# Mutational analysis of an antibody Fv against a DUF3224 protein

The target was the DUF3224 domain-containing protein of Jaapia argillacea MUCL 33604.

Target sequence: MPSIYTSTVMNKWDEDQTIEDTPRVTPAHAIFDLPEVKGKTATELIMSHLPDGNAAYVYAETITAEDFDGKKGSFIVQGSGIWDGKEHKATGTFEVVEGSGTGELKGIKGKGFSENTPKHGYRFEVTF

Starting Fv, numbered sequentially along each chain: VH: QVQLVQSGAEVKKPGSSVKVSCKASGYTISRYGIHWVRQAPGQGLEWMGWIFLYFRYTQYNEKFKGRVTITADKSTSTAYMELSSLRSEDTAVYYCARERKDDFYWGQGTTVTVSS VL: DIQMTQSPSSLSASVGDRVTITCKASQNIDKLLAWYQQKPGKAPKSLISSASTLVSGVPSRFSGSGSGTDFTLTISSLQPEDFATYFCQQFDSNPYTFGQGTKVEIK

Folding the sequences together gives this model.
């Protein structure tokens, strides 16, 4: 089964600025546009910022799409990743929260990856 | 106090470039998005693009892609917008703005006039 | 791009009047909308964030409501300093877009 791919376009990044020191832990809220699935995210993250500019993060994310492999609906993923502050790249993995699918995406399950080829995006390995 | 202070007014000839600066104070510039918005005389506001320096992330309004470059320098706490191949319709007030939740803090604006 | 359609384009009102300005988005933007006030020669000033949250320091006569596609800015009792142009802006999708503006003139 071919992988489903979408690039990510950062629309909004709202991070708690009351904690200034490094290392630090800060919550963040983000919105990404997902052009290849005609979708968007609502993302809640916990960022662990390091003094060298790298970070590690965990997140939960609602994905809403008009064209997820031809299907309309929403689902939730949970994952983690690493921000490489020298290369300015994020990589990570996530899993679909079973039972979170709505609409034509009801029953979606599986996993995915945050990758940087051809550009930053998500690659999904899911079943319905 | 969060402040965004922009460079002074500029008069430019068609075909040239302009680079507007936006000095941020009262916060760490790399931790917030900085947006650029322009307003032509008697017109509404038009979003040009943004930078989030921590992520080295930039995005441009497609209308300006190829002519606009947005950068920032953490050491001087200053963001920049450069617009090339200027035309008379680029005459406008150019604003920098810091993203907050669902609104902006605005700089005072920089008037750029493009005329022969 | 998301179109933001503001109405009316202008209005005249007396001090003390209740003023209502509407903004319609071409698609659902949830509550990702701001209202700004702009006086001649000045930068825009935030009034309302997230459709309904009053920005700190803004007088309580200003309020916002709505979600989805239809949004309203209300000035409950117009004051002389409220002469300005008002804009909505969506924060749902890039490019961020603004309403065309509503000019409020005091009689």
């Amino acid at each position: 089964m071919p992988s489903i791919y979408t690039s990510t376009v950062m629309n909004k990044w709202d991070e708690d600025q009351t904690i200034e020191d490094t290392p630090r832990v800060t919550p963040a809220h983000a919105i990404f546009d997902l052009p290849e699935v005609k979708g968007k995210t609502a993302t809640e993250l916990i960022m662990s910022h390091l003094p060298d500019g790298n970070a590690a993060y965990v997140y939960a994310e609602t994905i809403t799409a008009e064209d997820f492999d031809g299907k309309k609906g929403s689902f939730i993923v949970q994952g983690s990743g690493i921000w490489d502050g020298k290369e300015h790249k994020a990589t990570g993995t996530f899993e679909v929260v079973e039972g979170s699918g709505t609409g034509e995406l009801k029953g979606i399950k599986g996993k995915g990856f945050s990758e940087n080829t051809p550009k930053h995006g998500y690659r999904f390995e899911v079943t319905f | 106090q969060v402040q965004l202070v922009q460079s002074g007014a500029e008069v430019k000839k068609p075909g040239s470039s302009v680079k507007v600066s936006c000095k941020a104070s009262g916060y760490t510039i790399s931790r917030y998005g900085i947006h650029w918005v322009r307003q032509a005389p008697g017109q509404g506001l038009e979003w040009m693009g943004w930078i989030f320096l921590y992520f080295r992330y930039t995005q441009y309004n497609e209308k300006f892609k190829g002519r606009v470059t947005i950068t920032a320098d953490k050491s001087t706490s200053t963001a920049y917008m450069e617009l090339s191949s200027l035309r008379s319709e680029d005459t406008a007030v150019y604003y920098c703005a810091r993203e907050r939740k669902d609104d902006f803090y605005w700089g005072q604006g920089t008037t750029v006039t493009v005329s022969s | 791009d998301i179109q933001m359609t503001q109405s009316p384009s202008s209005l005249s009102a007396s001090v003390g009047d209740r003023v209502t300005i509407t903004c319609k988005a071409s698609q659902n933007i949830d509550k990702l909308l701001a209202w700004y006030q702009q006086k001649p020669g000045k930068a825009p000033k935030s009034l309302i964030s997230s459709a309904s949250t009053l920005v700190s320091g803004v007088p309580s006569r200003f309020s916002g409501s709505g979600s989805g596609t239809d949004f309203t800015l209300t000035i409950s009792s117009l004051q002389p300093e409220d002469f300005a142009t008002y804009f909505c802006q969506q924060f749902d999708s890039n490019p961020y877009t603004f309403g065309q503006g509503t000019k409020v003139e005091i009689k």

All structures and effects described here were predicted rather than measured, and real binding may differ.

## Round 1

With heavy-chain phenylalanine 52 and light-chain serine 93 both mutated to leucine, binding was expected to decrease relative to the starting design, which remained the reference (the best design so far). Phe52 had rested against target Trp13; Leu52 kept that contact and reached Met10, while heavy-chain Thr28 gained a hydrogen bond to target Glu20. Light-chain position 93 stayed peripheral. The contacts did not explain the loss, although Trp13 may prefer an aromatic partner.

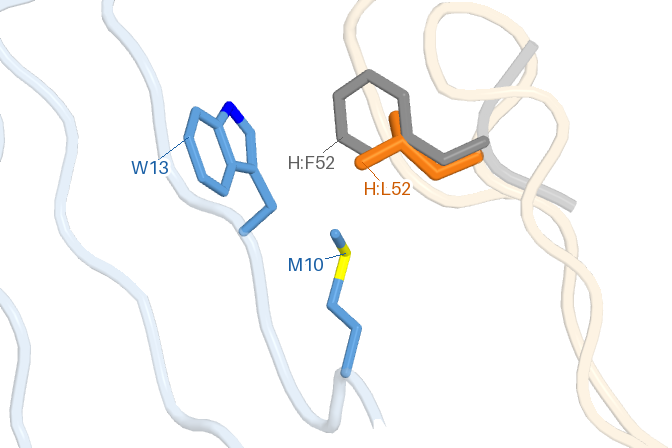
Heavy-chain phenylalanine 52 to leucine, with the old side chain in gray, the new in orange and target Met10 and Trp13 in blue. Each close-up shows one of several predicted models, with close polar atoms joined by dashes; the discussion ignores those that don't recur across predictions.

## Round 2

The predicted effect on affinity of heavy-chain tyrosine 54 to leucine and tyrosine 57 to phenylalanine was strongly detrimental. Tyr54 had hydrogen-bonded to target His49 and lain against His49 and Trp83, while Tyr57 had bonded to the target Met10 backbone. Neither replacement carries a hydroxyl, but the variant could not be placed reliably, leaving the cause uncertain.

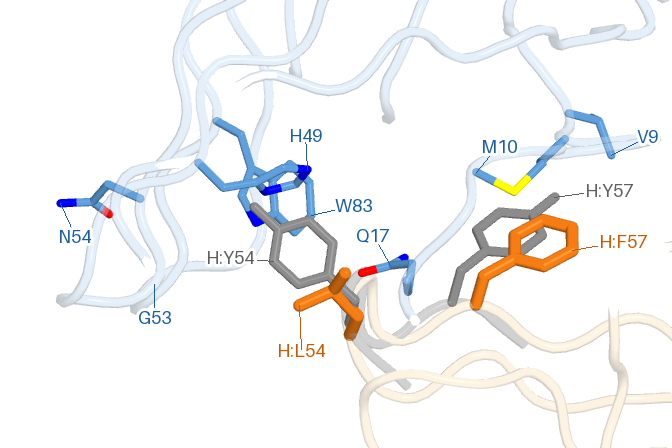
Heavy-chain tyrosine 54 to leucine and tyrosine 57 to phenylalanine, with target Met10, His49 and Trp83.

## Round 3

Heavy-chain phenylalanine 55 to leucine was assessed with mutations of heavy-chain arginine 56, heavy-chain aspartate 102 and light-chain aspartate 92 to glutamine. The predicted verdict was a large loss. Phe55 had nestled among target Met10, Trp13 and Trp83, and Arg56 against target His88. Asp102 and Asp92 had formed salt bridges with target Lys12 and Lys40, respectively. No dependable complex emerged, and the effects of packing and charge could not be separated.

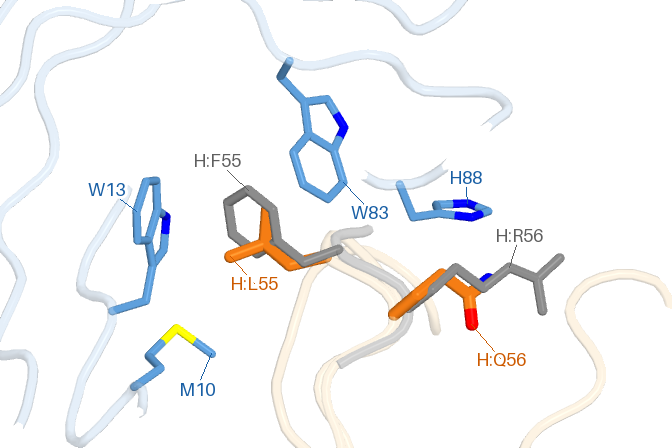
Heavy-chain phenylalanine 55 to leucine and arginine 56 to glutamine, with target Met10, Trp13, Trp83 and His88.

## Round 4

Together, heavy-chain arginine 31 to tyrosine, phenylalanine 55 to glycine, tyrosine 57 to phenylalanine and aspartate 102 to phenylalanine were a large loss for predicted binding. Arg31 had hydrogen-bonded to target Gln17 and the Ile19 backbone. The new binding mode was unresolved, but glycine presumably left the hydrophobic patch around target Trp13 uncovered, and Phe102 could offer target Lys12 no countercharge.

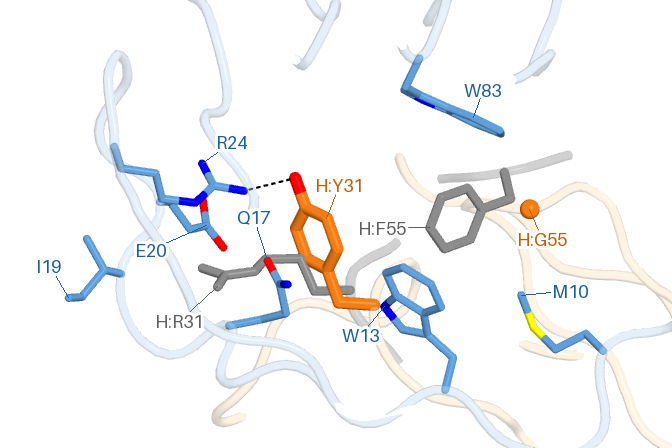
Heavy-chain arginine 31 to tyrosine and phenylalanine 55 to glycine, with target Met10, Trp13, Gln17, Ile19 and Trp83.

## Round 5

The variant with light-chain phenylalanine 91 to alanine and serine 93 to isoleucine was predicted to be a stronger binder and became the reference. Before and after, position 91 only grazed target Asn11, and position 93 target Asn11 and Asp33. The contacts thus left the gain unexplained.

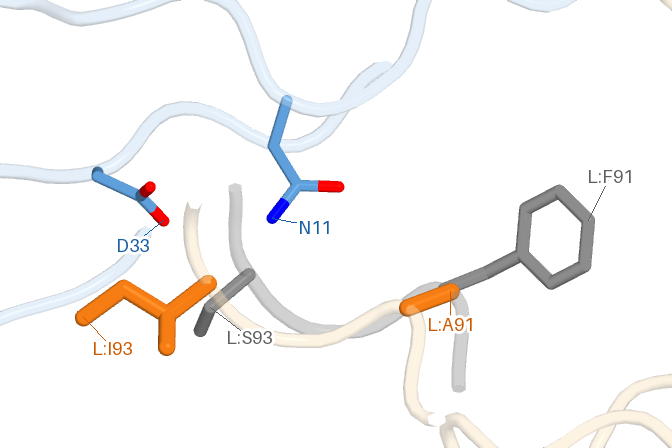
Light-chain serine 93 to isoleucine and phenylalanine 91 to alanine, with target Asn11 and Asp33.

## Round 6

Once heavy-chain phenylalanine 55 and arginine 56 were both mutated to tyrosine, binding was expected to decrease. Tyr55 gained a hydrogen bond to target Glu15 but left Met10, and heavy-chain Tyr54 lost its packing against target Trp83. Tyr56 stayed against target His88 without the hydrogen bond arginine made in the reference. The new polar contact apparently did not offset these losses.

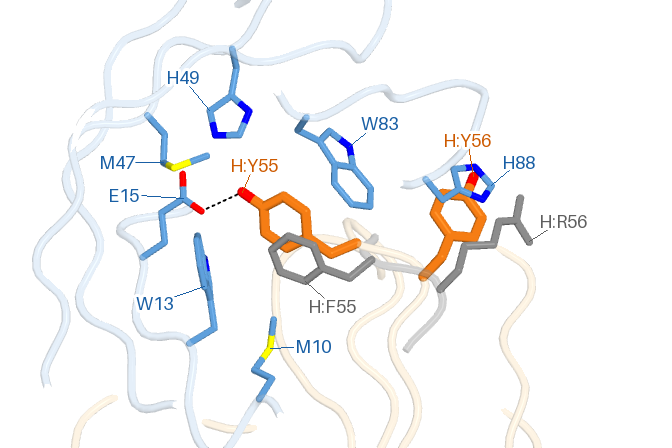
Heavy-chain phenylalanine 55 and arginine 56 to tyrosine, with target Met10, Trp13, Glu15, Trp83 and His88.

## Round 7

The computed effect of heavy-chain phenylalanine 52 to tyrosine and phenylalanine 55 to glutamine was highly detrimental. Tyr52 retained target Trp13, added a hydrogen bond to it and reached Met10. Gln55, however, lost both residues and kept only target Trp83. Placing a polar amide in this hydrophobic patch seemed the likelier cause.

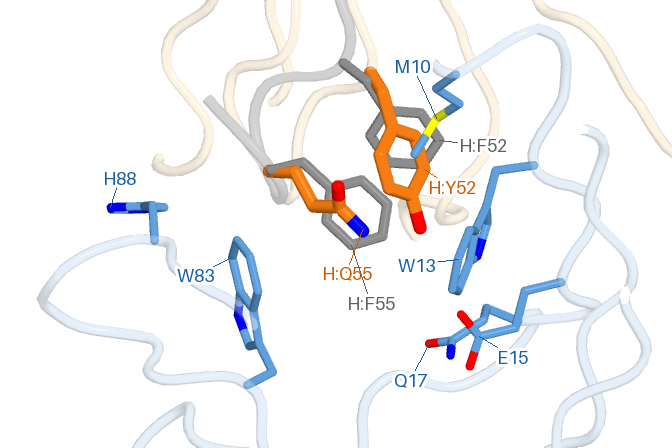
Heavy-chain phenylalanine 55 to glutamine and phenylalanine 52 to tyrosine, with target Met10, Trp13 and Trp83.

## Round 8

For heavy-chain lysine 101 to glutamate and light-chain isoleucine 93 to tyrosine, the predicted verdict was a loss. Position 101 exchanged a marginal contact with target Asp14 for one with Lys12, while Tyr93 packed against target Asp33, which isoleucine had only brushed. Neither change clearly accounted for the result.

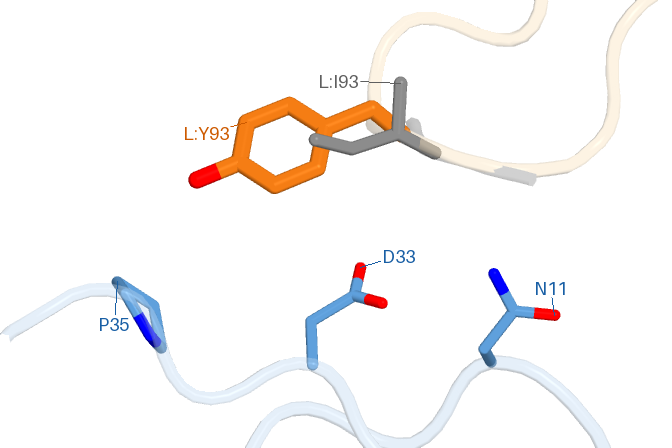
Light-chain isoleucine 93 to tyrosine, with target Asn11, Asp33 and Pro35.

## Round 9

Heavy-chain threonine 28 to isoleucine, combined with light-chain leucine 32 to histidine, aspartate 92 to lysine and tyrosine 96 to aspartate, was a loss for modelled binding. Ile28 gave up the hydrogen bond to target Glu20, and His32 made no lasting contact. Lys92 lost the bonds to target Asn11 and Lys40, perhaps repelled by the target's lysines. Asp96 traded hydrogen bonds to Asn11 for a salt bridge with target Lys12. New hydrogen bonds from light-chain Ala91 and Asn94 evidently did not compensate.

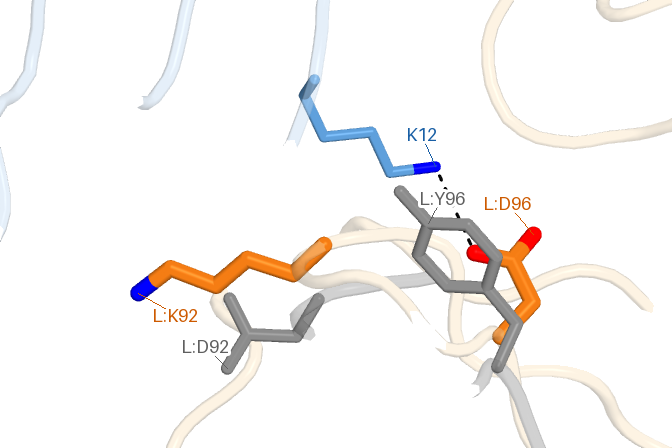
Light-chain aspartate 92 to lysine and tyrosine 96 to aspartate near target Lys12, with the old binder superimposed on the new pose.

## Round 10

The variant with heavy-chain tyrosine 54 to leucine and light-chain leucine 32 to tyrosine was predicted to be a far weaker binder than the reference. Its placement on the target was uncertain. Leu32 had only skimmed target Ile31 and Lys40, whereas Tyr54 had engaged target His49 and Trp83. Suspicion therefore fell on Leu54, shared with round 2.

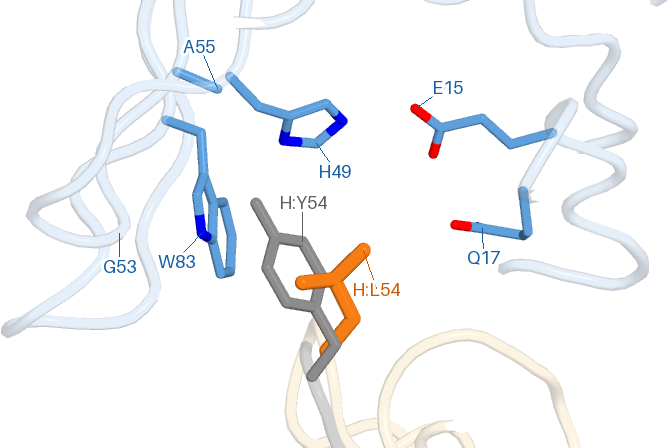
Heavy-chain tyrosine 54 to leucine, with target His49, Gly53 and Trp83.

## Round 11

With heavy-chain tyrosine 32 to proline, tyrosine 57 to arginine and glutamine 59 to leucine, plus light-chain asparagine 94 to isoleucine, binding was expected to fall sharply. Of the original residues, only Tyr57 had made substantial contact, with target Met10. Losing its ring or distorting CDR-H1 with proline could have been responsible, but no credible complex was obtained.

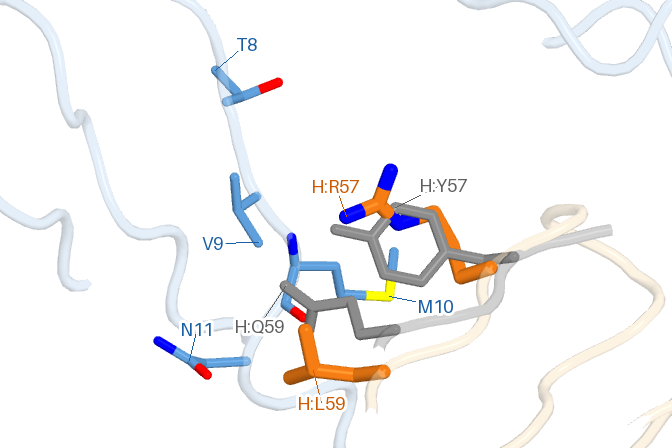
Heavy-chain tyrosine 57 to arginine and glutamine 59 to leucine, with target Val9, Met10 and Asn11.

## Round 12

No appreciable effect on affinity was expected from heavy-chain tyrosines 32 and 57 to phenylalanine, and the reference was retained. Phe32 settled against target Thr18, whereas tyrosine had lightly touched Glu15 and Gln17. Phe57 lost the hydrogen bond to the target Met10 backbone but packed against Val9 and Met10. Its hydroxyl thus appeared dispensable, further implicating Leu54 in round 2.

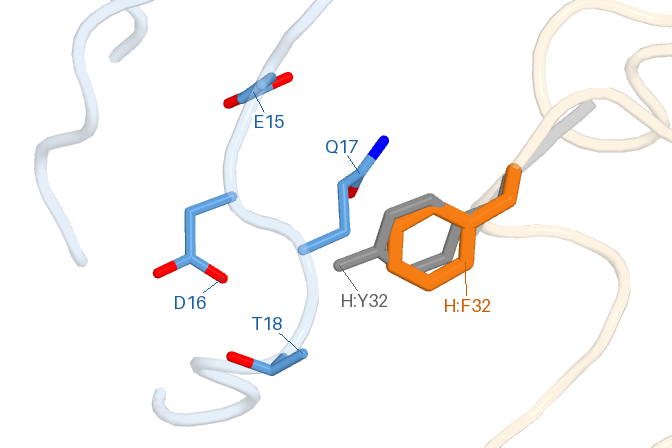
Heavy-chain tyrosine 32 to phenylalanine, with target Glu15, Gln17 and Thr18.

## Round 13

For heavy-chain threonine 28 to asparagine and light-chain aspartate 92 to tryptophan, the predicted verdict was a gain, and the variant became the reference. Asn28 lost the hydrogen bond to target Glu20. Trp92 preserved its backbone hydrogen bonds to target Asn11 and Lys40 and replaced the Lys40 salt bridge with packing. An indole against lysine's long side chain may have been worth more than the ion pair, although neither mutation was tested alone.

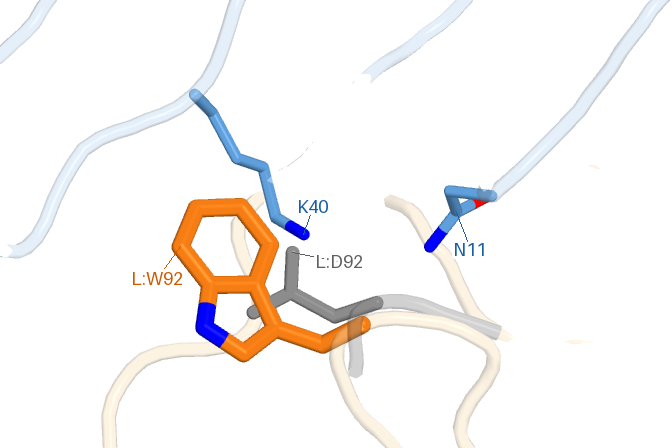
Light-chain aspartate 92 to tryptophan, with target Asn11 and Lys40.

## Round 14

Heavy-chain tyrosine 54 to lysine with light-chain leucine 32 to tyrosine was a large loss for predicted binding. Lys54 abandoned target Trp83 for a salt bridge with Glu15 and a hydrogen bond to Gln17. Tyr32 kept target Ile31 and added Lys12. Elsewhere, light-chain Ala91 lost a hydrogen bond to target Asn11, while gains included a salt bridge from heavy-chain Asp102 to target Lys12. Added polar contacts apparently could not replace the ring at position 54.

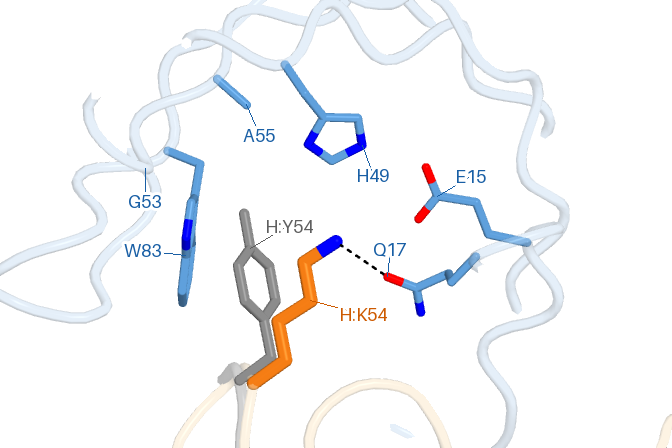
Heavy-chain tyrosine 54 to lysine, with target Glu15, Gln17, His49 and Trp83.

## Round 15

The variant with heavy-chain arginine 31 to asparagine, phenylalanine 52 to tyrosine and arginine 100 to tyrosine, plus light-chain leucine 32 to tyrosine, was predicted to be a stronger binder and became the reference. Asn31 still held target Gln17 but removed a positive charge near target Arg24. Tyr52 stayed on target Trp13 and hydrogen-bonded to Gln17. Tyr100 bonded to target Asp16 and Thr18, whereas arginine had lacked a stable partner, and light-chain Tyr32 reached target Lys12 as well as Ile31. The Fv also shifted, bringing heavy-chain Tyr54 against target His49 and breaking some hydrogen bonds, so no single mutation could be credited.

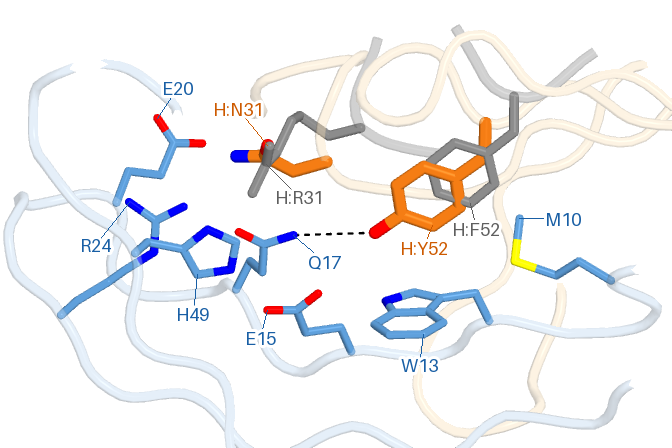
Heavy-chain arginine 31 to asparagine and phenylalanine 52 to tyrosine, with target Trp13, Gln17 and Arg24.

## Final design and predicted preferences

The best design combined the mutations of rounds 5, 13 and 15. It was predicted to bind far better than the starting Fv, through a confidently modelled interface.

Final sequence: VH: QVQLVQSGAEVKKPGSSVKVSCKASGYNISNYGIHWVRQAPGQGLEWMGWIYLYFRYTQYNEKFKGRVTITADKSTSTAYMELSSLRSEDTAVYYCAREYKDDFYWGQGTTVTVSS VL: DIQMTQSPSSLSASVGDRVTITCKASQNIDKYLAWYQQKPGKAPKSLISSASTLVSGVPSRFSGSGSGTDFTLTISSLQPEDFATYFCQQAWINPYTFGQGTKVEIK

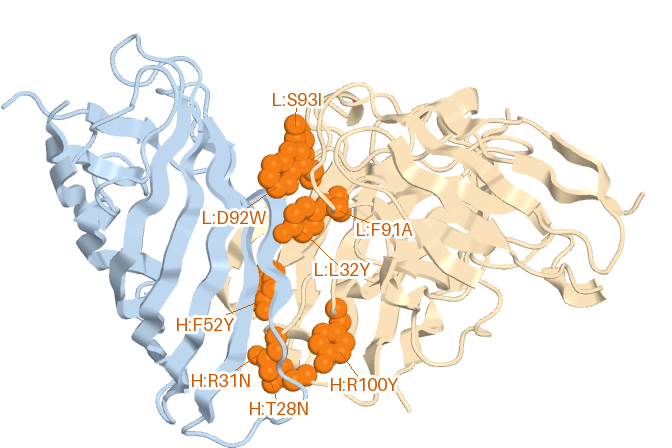
The final complex, with the target in pale blue, the binder in pale orange and side chains differing from the start as orange spheres.

The predictions favored an aromatic heavy-chain CDR-H2, with Trp50, Tyr54, Phe55 and phenylalanine or tyrosine at 52 and 57 covering target Met10, Trp13, His49 and Trp83. Heavy-chain Glu99 and Asp102 supplied countercharges for target Lys12. Around this core, the favored combinations placed neutral hydrogen-bonding side chains at heavy-chain 31 and 100 against target Asp16 to Thr18, and large aromatics at light-chain 32 and 92 against target Lys12, Ile31 and Lys40. Light-chain Ala91 and Ile93 were favored as a pair, without a clear structural reason.

The predictions argued most strongly against replacing heavy-chain Tyr54 or Phe55. Although these mutations always came with others, every variant altering either residue had weaker predicted binding, even when it gained hydrogen bonds or salt bridges.